The binder covered a surface of short strands and neighboring loops on a Streptomyces lipoprotein, where arginines lay among hydrophobic side chains and a few acidic ones. The binder itself was an 85-residue miniprotein that met this surface mostly with its own strands.

Target sequence: MTGTVTGLVALPPDAPAGRAASLLVEVRDVSRADAPSTVVGAQVQTNVQLSPGGRVPFSVEVPGLDPSARYGLRVHIDRSGSGTVESGDLLSTRAVPVRTDAADDLEAPVSVV

Starting binder sequence: GIKIEVRKLEEGNLLFTIDGGKSVLSLEEKEDKTVDIISEDVSAEEIREIIKIVPEKYKDALEEVAEAVEKNGAKGERLFRLPLQ

Here is the predicted structure of the unmutated complex.
């Protein structure tokens, strides 16, 4: 399937209120467990309003996904704009598969780190 | 020493953070007697410290993660799907 991967980033009840510098959603090839996953598509949103228990829509453009590969989502909410994961940021907490026939209406939960 | 923070999340998965989130590992037990493990920038040494504080059922899976990270490097995100004991 070629096109977009869509869904909602699900903020936890202990998420801070306020603005984060960026919210990054990546679709990553996770086919090989013994190697780092690789990014196949990404969306960055800037100056994102956070709220406890809130949800933030995302839409990631991807080139054609290979039905024989495994894909997953990674979400990083970078509160300060540092570009790295820091205390107080939010990060993916569960494997969220992306399938060629199931790439819409995904839910991507994050937790405060 | 390595200071590990552990949280049990709403769905029962475990989240380990080290050094304010510069190293992160999460565990999710699945219904088919497997575990999903997400590691981000976690060293083999850090994983072995996590092994000391987890239930026995996770230890073999986490050793496999530590070996992979030790052999291939700690940097980056990895997703493992491994059997439980």
């Amino acid at each position: 399937m070629t096109g977009t991967v869509t869904g909602l980033v699900a903020l936890p009840p202990d998420a801070p209120a306020g603005r984060a510098a960026s919210l990054l959603v990546e679709v990553r090839d996770v086919s090989r467990a013994d190697a780092p996953s690789t990014v196949v598509g990404a969306q960055v949103q800037t100056n994102v309003q956070l709220s406890p228990g809130g949800r933030v829509p995302f839409s990631v453009e991807v080139p054609g996904l290979d039905p024989s590969a495994r894909y997953g989502l990674r979400v990083h909410i970078d509160r300060s704009g540092s570009g790295t994961v820091e205390s107080g940021d939010l990060l993916s907490t569960r494997a969220v598969p992306v399938r060629t026939d199931a790439a819409d209406d995904l839910e991507a939960p994050v937790s405060v780190v | 020493g390595i200071k590990i923070e552990v949280r049990k999340l709403e769905e029962g998965n475990l989240l380990f953070t080290i050094d304010g989130g510069k190293s992160v590992l999460s565990l999710e037990e699945k219904e088919d007697k497997t575990v999903d493990i997400i590691s981000e920038d976690v060293s083999a040494e850090e994983i072995r410290e996590i092994i000391k504080i987890v239930p026995e059922k996770y230890k073999d899976a986490l050793e496999e993660v530590a070996e992979a990270v030790e052999k291939n490097g700690a940097k980056g995100e990895r997703l493992f799907r491994l059997p439980l004991q």

All structures and binding outcomes described here were computational estimates, and none was measured in an experiment. Each round made one edit to the best design so far, initially the starting binder, and was judged against that design.

The first round put glutamate in place of the binder's Arg78, a fifth-strand residue that rested against Ala35 and Pro36 in a target loop. The modelled interface deteriorated sharply, and the edit was dropped. Glu78 still touched Pro36 and formed hydrogen bonds with the target's Ser37, but the binder's Glu77 lost some of its own bonds to that serine. A negative charge may also have been unwelcome beside a loop carrying the target's Asp34.

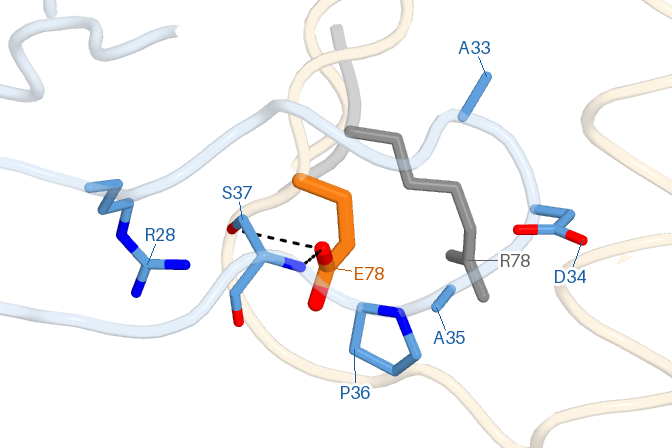
Glutamate (orange) in place of the binder's Arg78 (gray), with target residues in blue, including Asp34, Ala35, Pro36 and Ser37. These views use one predicted model apiece and draw its polar contacts as dashes; the text counts only contacts that most of the models share.

Next came threonine in place of Leu9, which lay on the binder's first strand against the target's Thr93 and Ser111. This was predicted to be tolerated, without a gain, so leucine stayed. Threonine reached both of the same partners while nearby contacts shifted, suggesting that this fairly polar patch did not require a large hydrophobic side chain.

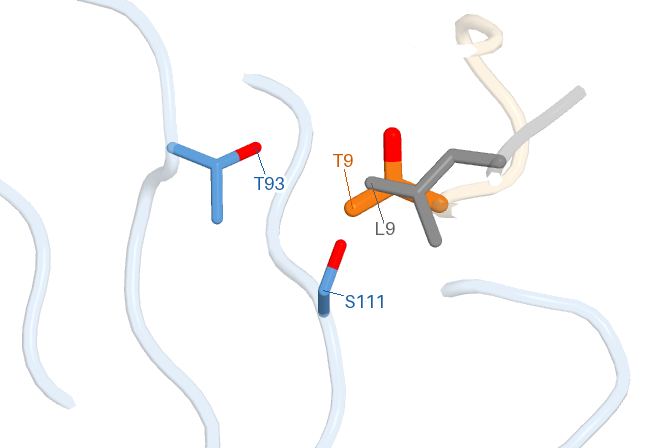
Threonine in place of the binder's Leu9, with the target's Thr93 and Ser111.

Round three tried tryptophan in place of Thr17, a residue of the binder's second strand that touched the target's Val113. The edit was predicted to be damaging and was discarded. Tryptophan kept that contact and spread across the target's Val85, Glu86 and Ser87, but the backbone hydrogen bond between Ser87 and the binder's Gly20 disappeared. The bulky ring may have wedged the two loops apart, costing more than its added contacts were worth.

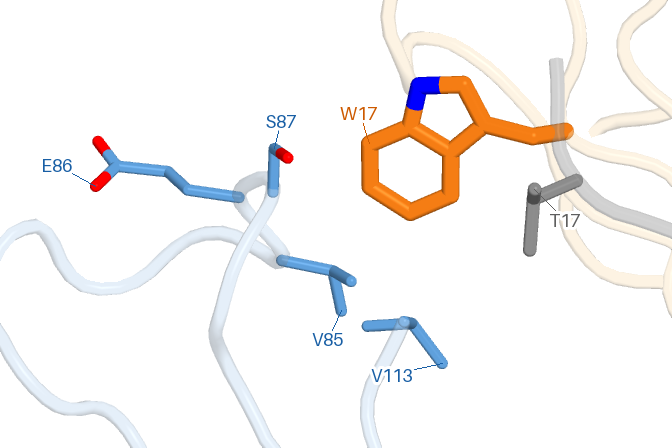
Tryptophan in place of the binder's Thr17, with the target's Val85, Glu86, Ser87 and Val113.

On the binder's fourth strand, methionine went in place of Asp36, which only grazed the target's Ala95. The modelled interface deteriorated greatly, and aspartate was retained. The variant could not be placed on the target with confidence, so its contacts and the cause of the decline remained uncertain.

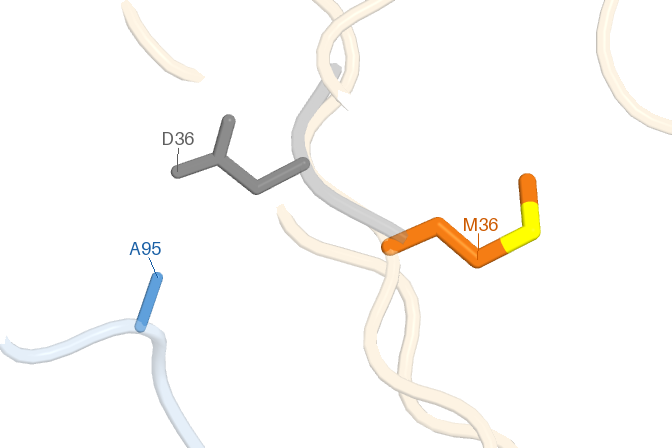
Methionine in place of the binder's Asp36, with the variant overlaid on the earlier design's pose beside the target's Ala95.

The fifth round placed lysine in place of Glu11, a binder loop residue that leaned on the target's Arg94. The predicted outcome was essentially unchanged, and the edit was not adopted. Lysine leaned on the same arginine despite its opposite charge, which implied that this contact owed little to electrostatics.

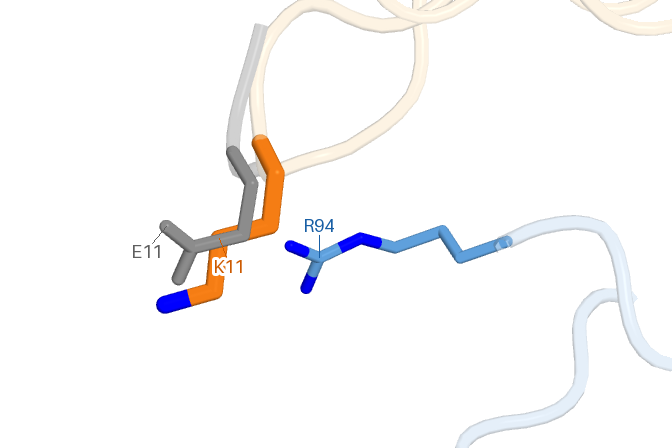
Lysine in place of the binder's Glu11, with the target's Arg94.

Glutamine was then tried in place of Glu40, which formed a salt bridge from the binder's fourth strand to the target's Arg74. The modelled interface deteriorated, so glutamate stayed. Gln40 still made a hydrogen bond to the arginine. Because glutamine has nearly the shape of glutamate but is neutral, the missing charge was the likely cause.

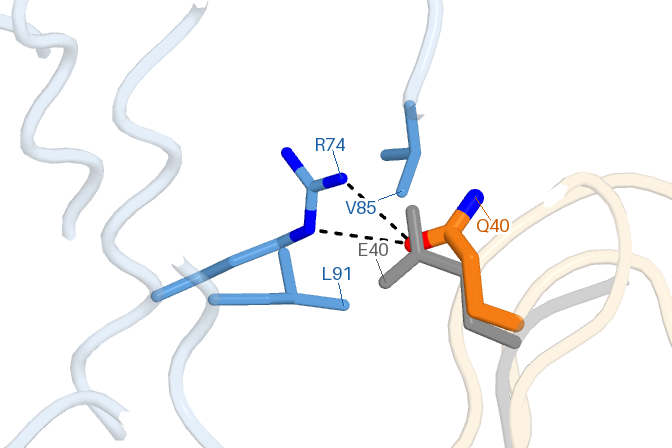
Glutamine in place of the binder's Glu40, with the target's Arg74, Val85 and Leu91.

Round seven introduced arginine in place of Gly20, in a binder loop whose backbone was hydrogen-bonded to that of the target's Ser87. It was predicted to be tolerated, though it did not displace the best design so far. The bond survived, presumably because it used only main-chain atoms and the long, polar side chain could stay in water.

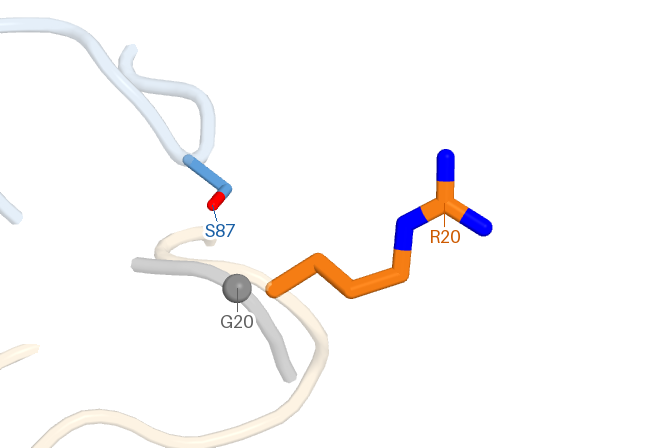
Arginine in place of the binder's Gly20, with the target's Ser87.

The eighth round put aspartate in place of the binder's Glu40, the salt-bridge partner of the target's Arg74. This edit was predicted to be damaging and was set aside. Aspartate still formed the bridge, but another, between the binder's Arg7 and the target's Asp14, was lost. Being one carbon shorter, aspartate may have paired with poorer geometry. Together with the glutamine result, this suggested that both reach and charge mattered here.

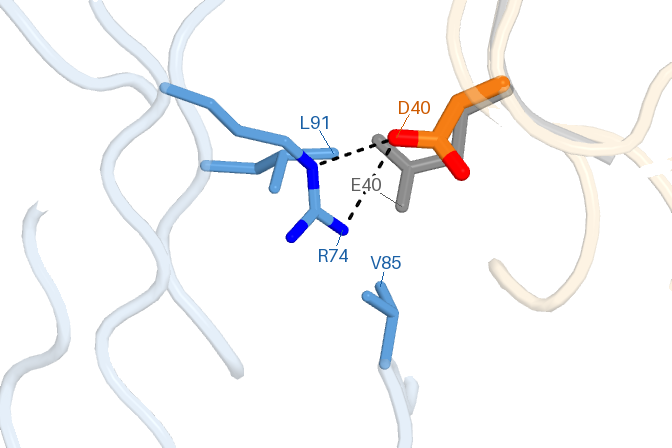
Aspartate in place of the binder's Glu40, with the target's Arg74, Val85 and Leu91.

Glutamine in place of the binder's Glu11 followed, at the loop position lying against the target's Arg94. The modelled interface held steady, and glutamate was kept. Gln11 maintained the contact. Acidic, basic and neutral residues had now fared alike, so a long polar side chain of any charge seemed sufficient.

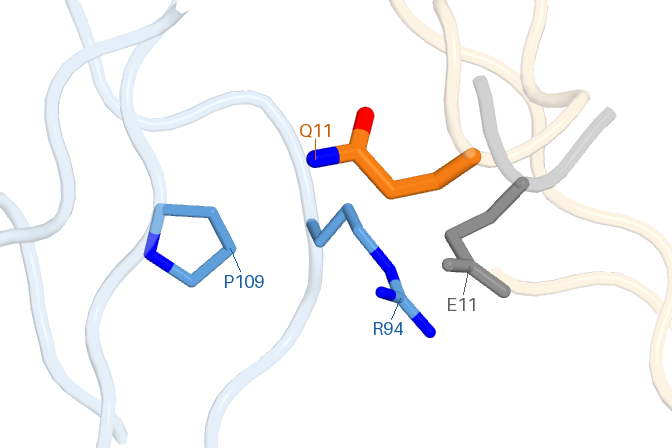
Glutamine in place of the binder's Glu11, with the target's Arg94 and Pro109.

Round ten used lysine in place of the binder's Arg78, which sat against the target's Ala35 and Pro36. The edit was predicted to be tolerated but brought no advance, and it was not carried forward. Lysine touched only Ala35 of that pair. Set beside the glutamate result, this pointed to charge mattering more than exact shape, perhaps because the target's Asp34 was nearby, although no salt bridge to it appeared.

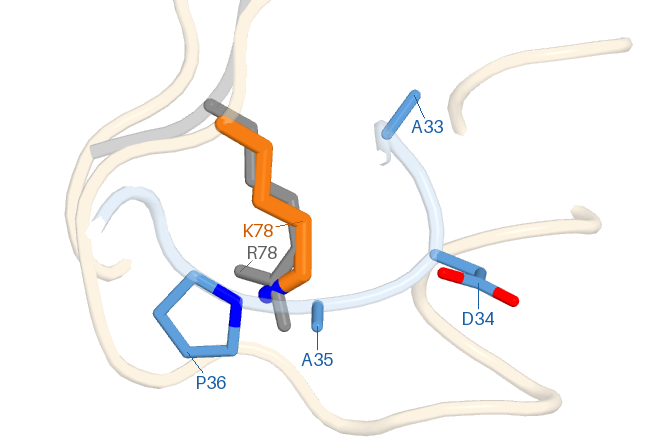
Lysine in place of the binder's Arg78, with the target's Ala33, Asp34, Ala35 and Pro36.

The next edit was serine in place of Glu77 on the binder's fifth strand. On the target, this glutamate formed a salt bridge with Arg28, touched Arg74 and bonded to Ser37 through both backbone and side chain. The modelled interface neither improved nor deteriorated appreciably, leaving the best design so far unchanged. Serine kept only the hydrogen bonds made by its backbone. These may have been the position's main contribution, though new contacts elsewhere could have offset the lost bridge.

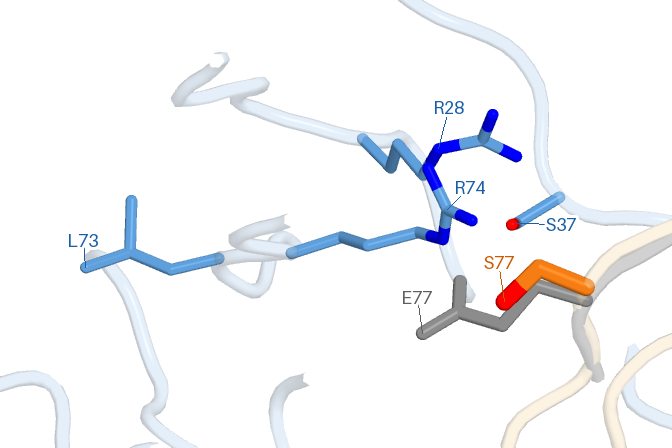
Serine in place of the binder's Glu77, with the target's Arg28, Ser37, Leu73 and Arg74.

In round twelve, methionine stood in place of the binder's Gly20, the loop residue bonded to the backbone of the target's Ser87. Predicted to be damaging, it was rejected. Met20 made no lasting contact, and the binder's Arg7 and Asn13 lost their hydrogen bonds to the target's backbone. Size alone was an unlikely explanation, since arginine had been accommodated. A hydrophobic side chain may instead have favored a different seating of the loop.

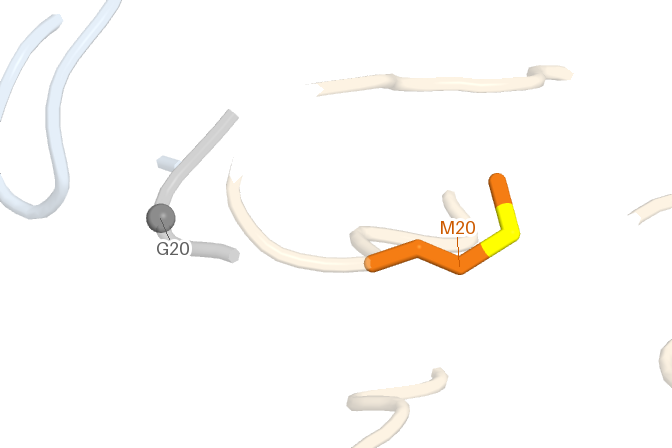
Methionine in place of the binder's Gly20, with the old binder overlaid on the new pose and no target residue near enough to draw.

Phenylalanine was then put in place of Leu79, which nestled against the target's Val30 and Ala95 from the binder's fifth strand. The modelled interface deteriorated, and leucine remained. The ring touched the same two residues, so the contacts did not explain the decline. Possibly this small hydrophobic patch fitted a branched side chain better than a broad, rigid one.

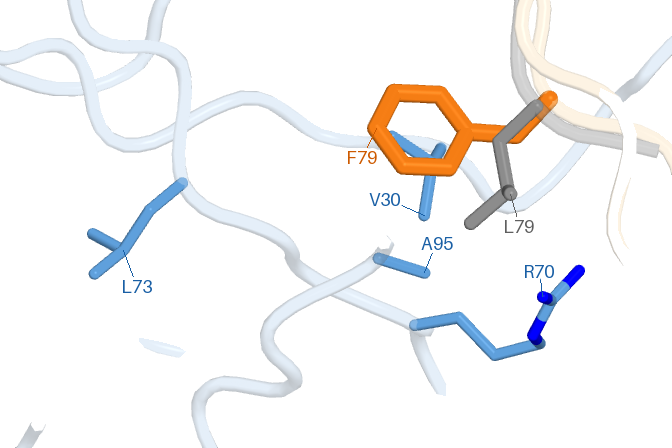
Phenylalanine in place of the binder's Leu79, with the target's Val30, Arg70, Leu73 and Ala95.

Round fourteen brought tryptophan in place of Ile38, on the binder's fourth strand against the target's Arg94. The edit was predicted to be severely damaging and went no further. Tryptophan gave up Arg94 and met the target's Leu91 instead, probably because the ring was too large for the space that isoleucine had filled.

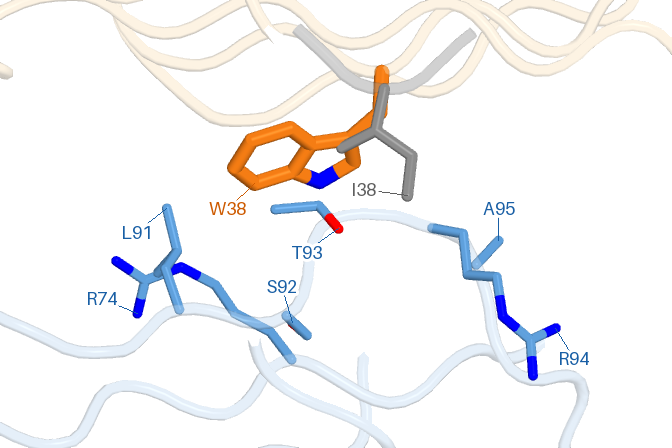
Tryptophan in place of the binder's Ile38, with the target's Arg74 and the stretch from Leu91 to Ala95.

On the same binder strand, glycine was tried in place of Lys33, which had no consistent contact with the target. The modelled interface improved, and this variant became the best design so far. Glycine made no consistent contact either, but the binder's Glu10 gained a salt bridge with the target's Arg94, while the binder's Glu11 and Lys30 no longer lay close to that arginine. Glycine's flexibility may have let the nearby structure settle so that an attraction replaced the repulsion from Lys30. That was at most a partial explanation, because the same exchange had accompanied lysine at position 78 without benefit.

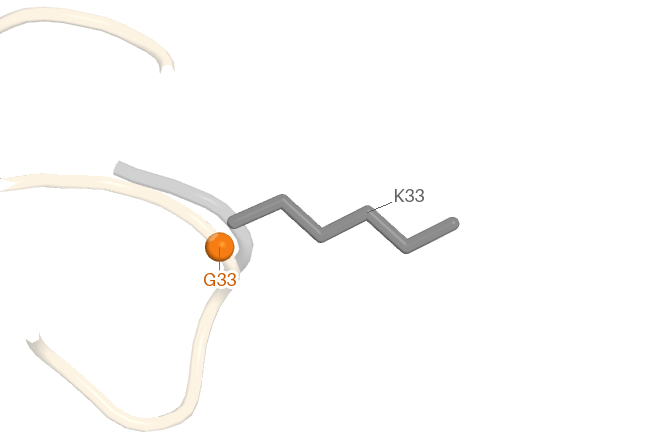
Glycine in place of the binder's Lys33, with no target residue near enough to draw.

With Gly33 carried forward, round sixteen put arginine in place of the binder's Glu77, which still bridged to the target's Arg28, touched its Arg74 and bonded to its Ser37. The edit was predicted to be advantageous and was kept. Arg77 preserved the backbone bonds to Ser37, lay against both target arginines and added a hydrogen bond to the backbone of the target's Ser92. Arginines can stack their flat ends despite sharing a charge, and such packing, with the new bond, plausibly outweighed the repulsion near Arg74. Serine would have been too short to do either.

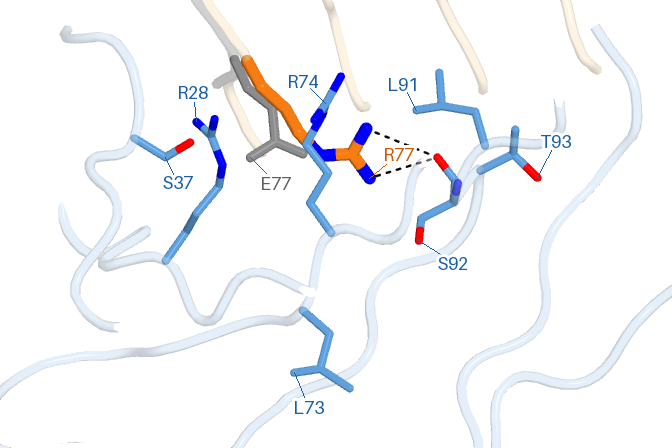
Arginine in place of the binder's Glu77, with target residues including Arg28, Ser37, Arg74 and Ser92.

The best design overall carried glycine in place of Lys33 and arginine in place of Glu77. Its interface was modelled with confidence and was predicted to be greatly improved over that of the starting binder.

Final binder sequence: GIKIEVRKLEEGNLLFTIDGGKSVLSLEEKEDGTVDIISEDVSAEEIREIIKIVPEKYKDALEEVAEAVEKNGAKGRRLFRLPLQ

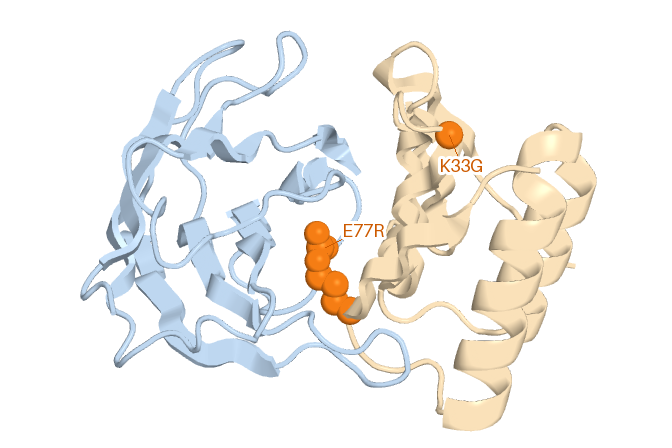
The whole final complex, with the target pale blue, the binder pale orange and the edited binder positions 33 and 77 as orange spheres.

Against this target, the predictions favored a binder whose fifth strand followed the target loop from Ala33 to Ser37. Along that strand they preferred arginine at position 77, a positive side chain over glutamate at 78, and leucine over phenylalanine at 79. On the binder's fourth strand they favored the full length and charge of Glu40 opposite the target's Arg74, and the compact Ile38 against the target's Arg94. They also favored glycine at binder position 33 and aspartate over methionine at 36, although neither position had much direct contact.

Binder positions 9 and 11 were more forgiving, and position 20 accepted glycine or arginine, both of which kept the backbone bond to the target's Ser87. The predictions argued against methionine there and against tryptophan at binder positions 17 and 38. More broadly, they favored preserving backbone hydrogen bonds and matching each side chain's reach to its partner over simply adding hydrophobic bulk or facing every target arginine with an acid.